# Fitting a minibinder to an archaeal pyrophosphokinase

The chosen site on archaeal 6-hydroxymethyl-7,8-dihydropterin pyrophosphokinase posed a problem of mixed chemistry. Its helices and loops set hydrophobic side chains among acidic and basic ones, and a binder had to cover the former without stranding the latter away from water. Nothing was measured in a laboratory: every structure and outcome here was computed.

The target sequence: MKQGVWLPFYEAISAEFGYLREQDLECAGLLNSFLEPPDLGRLESLILGQTVNVFGAGPSLEKLKSIPDGVNIACDGTSSFLLEKGVVPDIIVTDLDGRVDDLLGADEKGALIVLHAHGDNRDRVARLGPQFNNLYGTTQTEVFGNLLNFGGFTDGDRAVFLAEHFKPSLIRLFGMDFNSLPGRYSFTEPDAGEVKKKKLKWAKKLIQYLIDHSDVKIEFA

The starting binder, a 63-residue miniprotein: MKKRMLKIYKKDGSLFLPFPFLEDGSPDAPEGYLVIESSDEIFERVKNKFKRNPNLVVEEVKE

## 1. V46L

V46L rendered the binder far less potent in the prediction. Val46, on the binder's first helix, had rested against the target's Pro130 and Gln131. With leucine the complex could not be modelled reliably, so the inference that a longer side chain crowded this spot remained untested. The starting design stayed the parent.

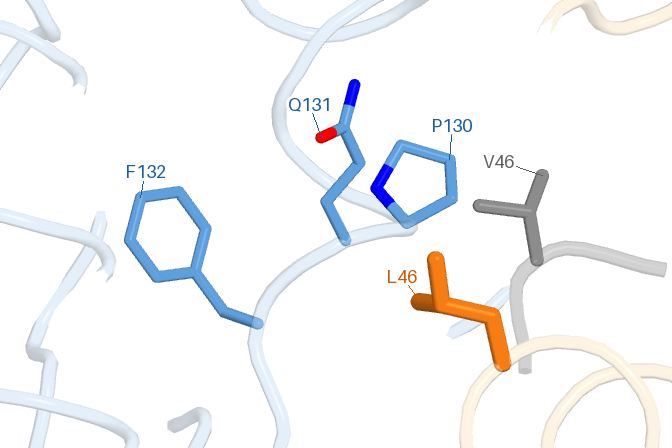
V46L beside the target's Pro130, Gln131 and Phe132, with the old side chain gray, the new one orange and target residues blue. Each close-up shows one of several predicted models, with close polar atoms joined by dashes; the text follows the consensus of the predictions, so the two can differ.

## 2. V46I

V46I seemed to hurt predicted binding, though less than leucine had. Isoleucine keeps valine's β-branch and adds just one carbon, yet it too gave no dependable placement. Together, the two mutations suggested little spare room against the target's Pro130 and Gln131.

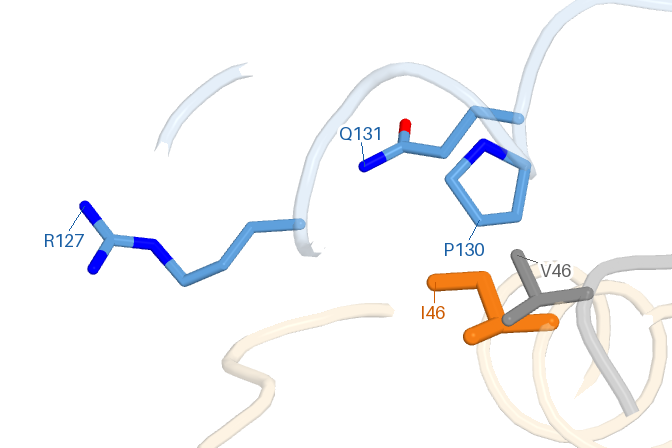
V46I with the target's Arg127, Pro130 and Gln131.

## 3. F16N

The computed verdict on F16N was steady binding. The binder's loop residue Phe16 had lain against the target's Leu30 and Ser33, whereas asparagine found no lasting partner. Meanwhile, the binder's Pro18 reached target Leu30 and Arg122, and its Pro20 met Arg127, which may have offset the loss. The mutation was not kept.

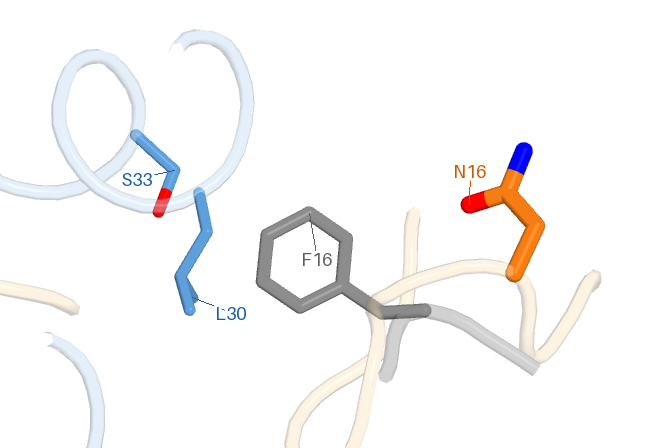
F16N near the target's Leu30 and Ser33.

## 4. F21K

Predicted binding improved with F21K. In the same binder loop, Phe21 had only grazed the target's Asp123; lysine settled against it, and the binder's Pro18 gained contact with target Arg122. A flexible, positive side chain plausibly suited this acidic neighbour better than an aromatic ring, although no salt bridge appeared. This candidate became the parent.

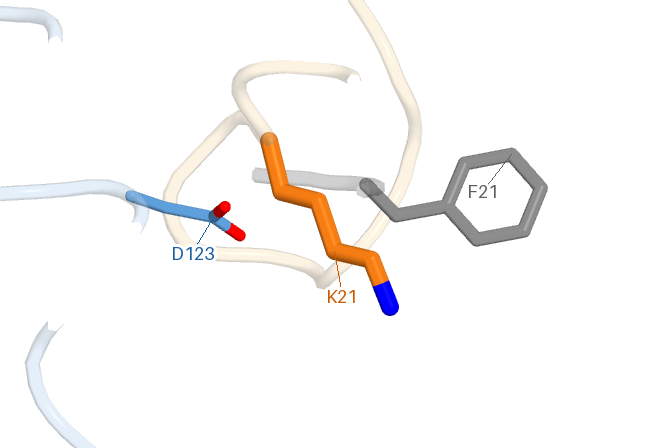
F21K beside the target's Asp123.

## 5. N53L

For N53L, predicted affinity was far lower than the parent's. Asn53, just past the binder's first helix, had hydrogen-bonded to the backbone of the target's Ser33. Leucine is similar in size but cannot make that bond. This was a likely cause, though no trustworthy complex emerged to confirm it.

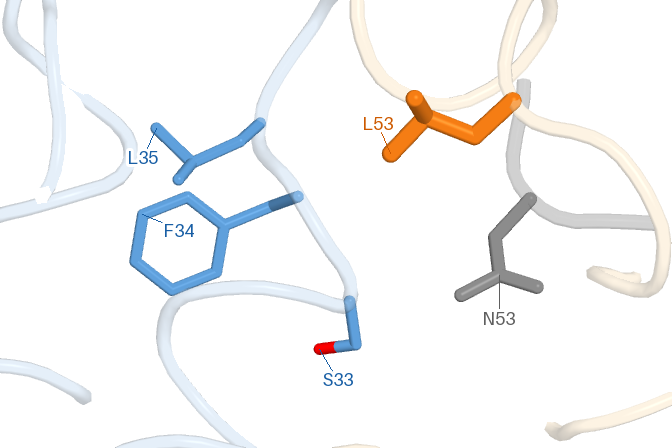
N53L with the target's Ser33, Phe34 and Leu35.

## 6. F50L

With F50L, the modelled binder held the target much less firmly. Phe50, on the binder's first helix, had spanned the target's Phe34 and Pro130, both good partners for an aromatic face. The leucine candidate could not be placed with confidence. Hydrophobicity alone was apparently insufficient, and the ring's breadth probably mattered.

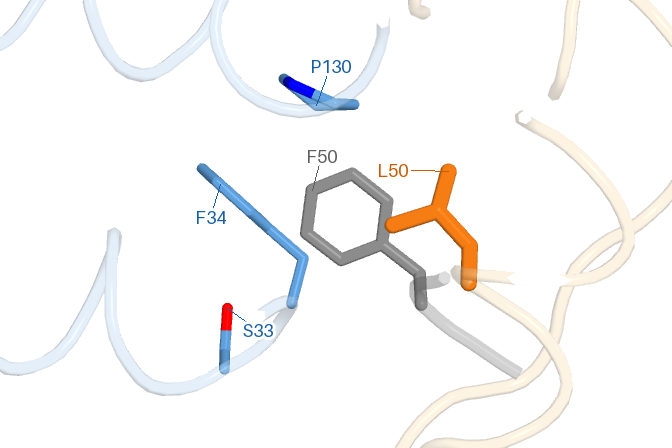
F50L among the target's Ser33, Phe34 and Pro130.

## 7. L34D

L34D made the binder less potent in the calculation. Leu34, on the binder's second strand, had leaned on the target's Arg127. Aspartate might in principle pair with arginine, but it made no persistent target contact. I read this as a position better suited to nonpolar contact than to a short, charged side chain.

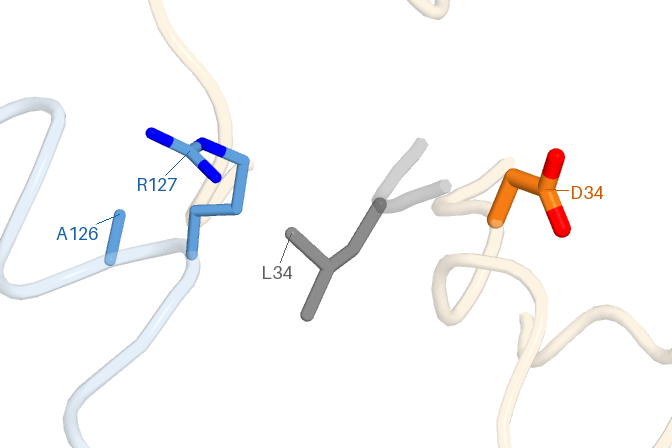
L34D near the target's Ala126 and Arg127.

## 8. R45S

R45S appeared to weaken predicted binding. From the binder's first helix, Arg45 had formed a salt bridge with target Glu108, hydrogen-bonded to the backbone of Gln131 and lain against Asn133. Serine merely brushed Asn133, presumably lacking the reach for the rest. A new hydrogen bond from the binder's Lys49 to the target's Pro130 backbone did not make up the difference.

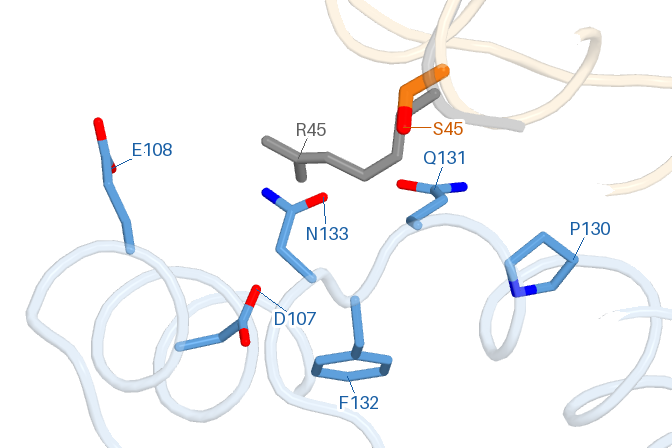
R45S with the target's Asp107, Glu108 and the stretch from Pro130 to Asn133.

## 9. K21F/E31G

The verdict on K21F/E31G was that computed binding worsened. Restoring phenylalanine at binder position 21 gave up the contact with target Asp123, and the binder's Pro18 traded target Arg122 for Leu30. Loop position 31 had no regular target contact as either glutamate or glycine. The result agreed with the earlier benefit of lysine, but the glycine's share could not be separated.

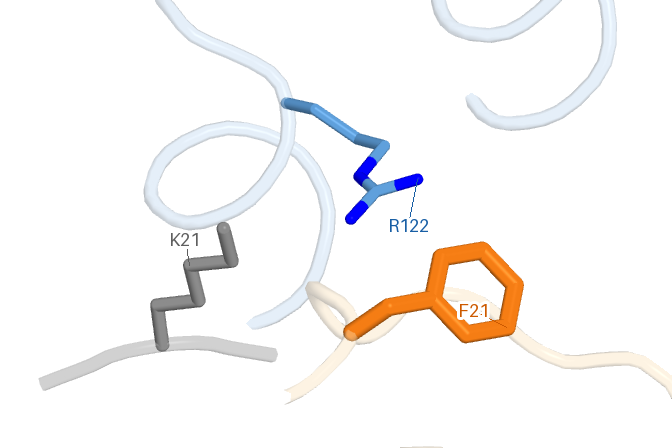
K21F and the target's Arg122, with the old binder laid onto the new pose.

## 10. K21P/R52K

Binding with K21P/R52K was predicted to worsen. Proline at binder position 21 scarcely reached the target's Asp123. On the first helix, Lys52 preserved arginine's salt bridge to target Glu36 but lost the accompanying close fit. The binder's Phe19 gained contact with target Arg122. Since both mutations gave something up, neither could be singled out.

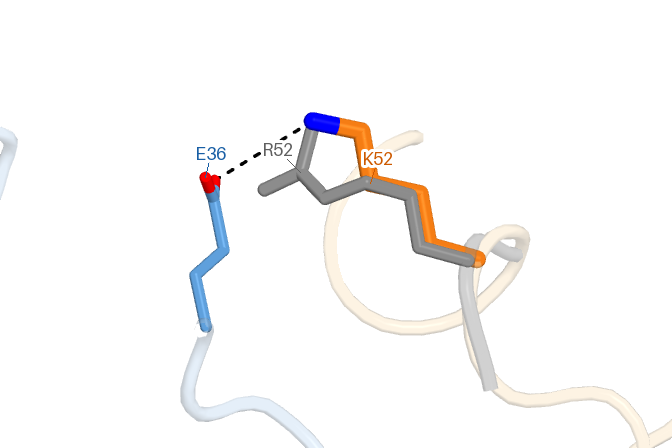
R52K beside the target's Glu36.

## 11. F16Q/N53Y

F16Q/N53Y had a far lower predicted affinity than the parent, and its placement was unreliable. The mutations removed the binder ring that met target Leu30 and Ser33, and the amide that bonded to Ser33's backbone. Given the earlier tolerance of F16N and the cost of N53L, I suspected the bulky tyrosine, though this pair could not establish that.

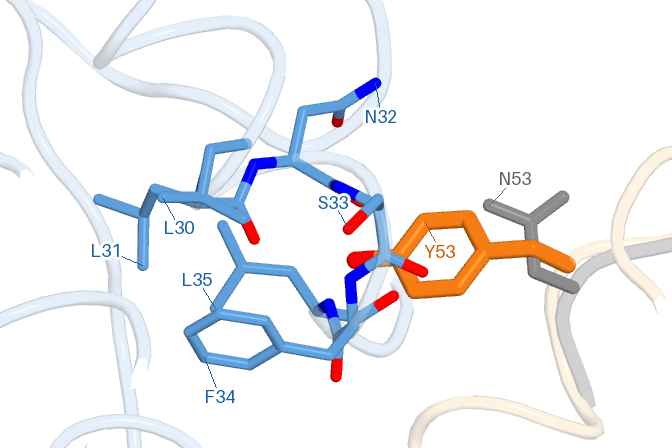
N53Y laid onto the earlier design's pose, with target residues Leu30 through Leu35.

## 12. P20V

With P20V, the binder was predicted to hold the target much more firmly. Its loop residue Pro20 had contacted only target Arg127, whereas valine nestled against Asp123, Ala126 and Arg127. The backbone of binder Phe19 gained a hydrogen bond to target Arg122, and binder Glu23 gained salt bridges to Arg124 and Arg127. Releasing proline's constraint may have let the whole loop seat itself along this helix. The candidate, carrying F21K as well, became the parent.

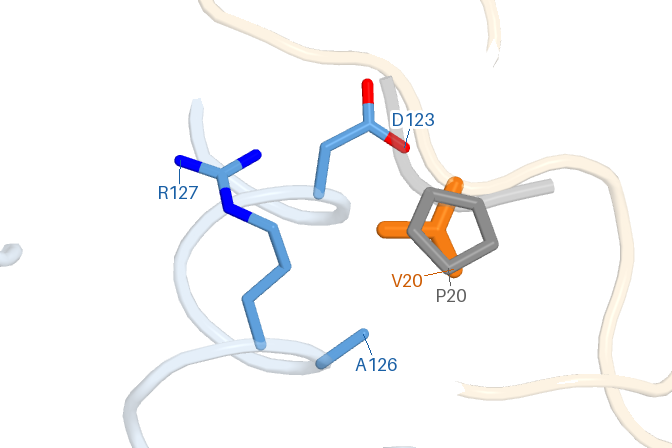
P20V against the target's Asp123, Ala126 and Arg127.

## 13. K49H

K49H left the binder far less potent in the prediction. Lys49, on its first helix, had run alongside target Phe34 and Pro130 and hydrogen-bonded to the backbone of Phe132. Histidine, shorter and stiffer, probably could not do both jobs, although the resulting model was too uncertain to show it.

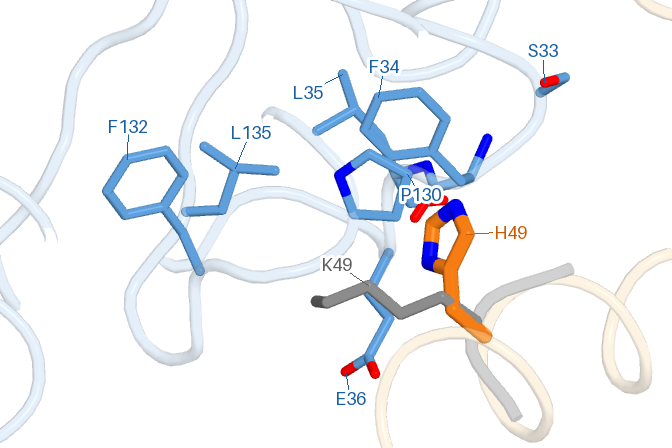
K49H laid onto the earlier design's pose, near target residues including Phe34, Pro130 and Phe132.

## 14. D28S

D28S seemed to help predicted binding. Aspartate and serine at this binder loop position both only skimmed the target's Arg127, so the contacts did not explain the gain. The mutation was carried into the new parent.

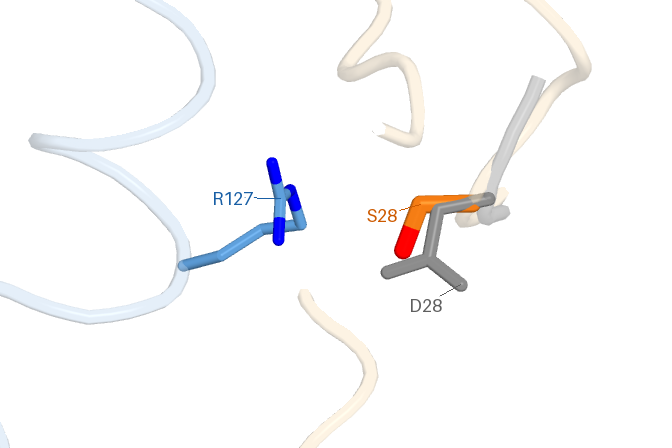
D28S near the target's Arg127.

## 15. F19V/E23D

The computed verdict on F19V/E23D was improved binding. In the binder's loop, Val19 retained the backbone hydrogen bond to target Arg122, while Asp23 kept the salt bridges to Arg124 and Arg127 but no longer lay snugly against Arg124. Binder Lys21 gained contact with target Asp123, and binder Leu22 and Ile36 with Arg127. The smaller side chains may have let the loop sit closer, but neither was tested alone. Both were kept.

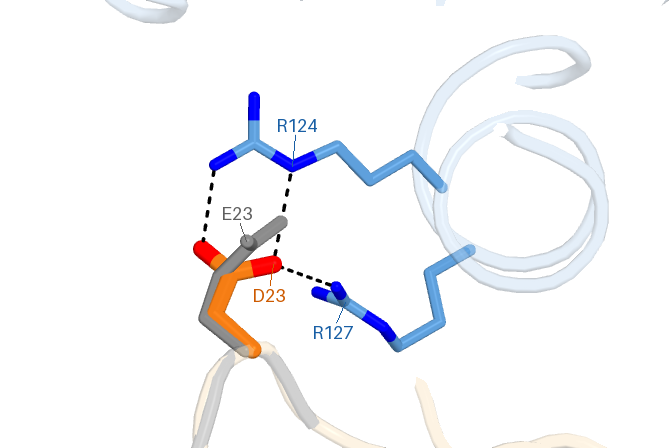
E23D with the target's Arg124 and Arg127.

## The resulting binder

The best design combined F19V/P20V/F21K/E23D/D28S. Its predicted binding was far better than the starting design's, and its interface was modelled with confidence.

Its sequence: MKKRMLKIYKKDGSLFLPVVKLDDGSPSAPEGYLVIESSDEIFERVKNKFKRNPNLVVEEVKE

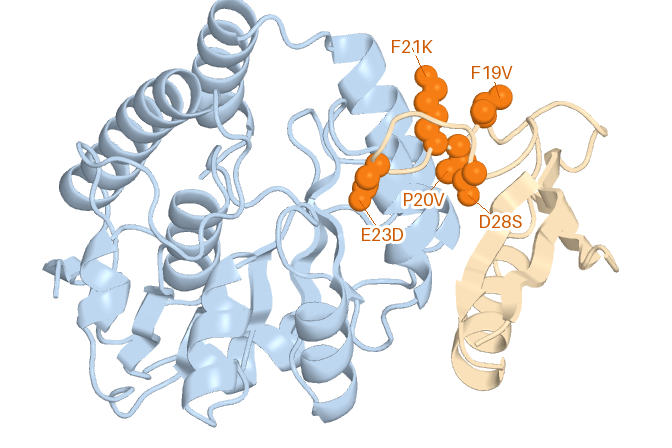
The final complex, with the target pale blue, the binder pale orange and side chains that differ from the start as orange spheres.

## What the predictions favored

Around the target's Phe34 and Pro130 to Asn133, the predictions favored the binder's original helix: compact Val46, aromatic Phe50, and long, basic Arg45 and Lys49 reaching backbone groups. Nearby, binder Asn53 supplied an amide for target Ser33, and Arg52 a positive charge for Glu36. Enlarging position 46, shortening 45, 49 or 50, and making 53 hydrophobic all looked best avoided. The ring at binder position 16 appeared dispensable.

Along the target helix from Arg122 to Arg127, the predictions favored valine over proline at binder position 20, lysine at 21 beside target Asp123, and an acid at 23 between target Arg124 and Arg127. Val19 and Asp23 were supported only as a pair, and Ser28 without a clear structural reason. Binder position 34 did better as nonpolar leucine than as aspartate, so a nearby target arginine was not reason enough to introduce an acid.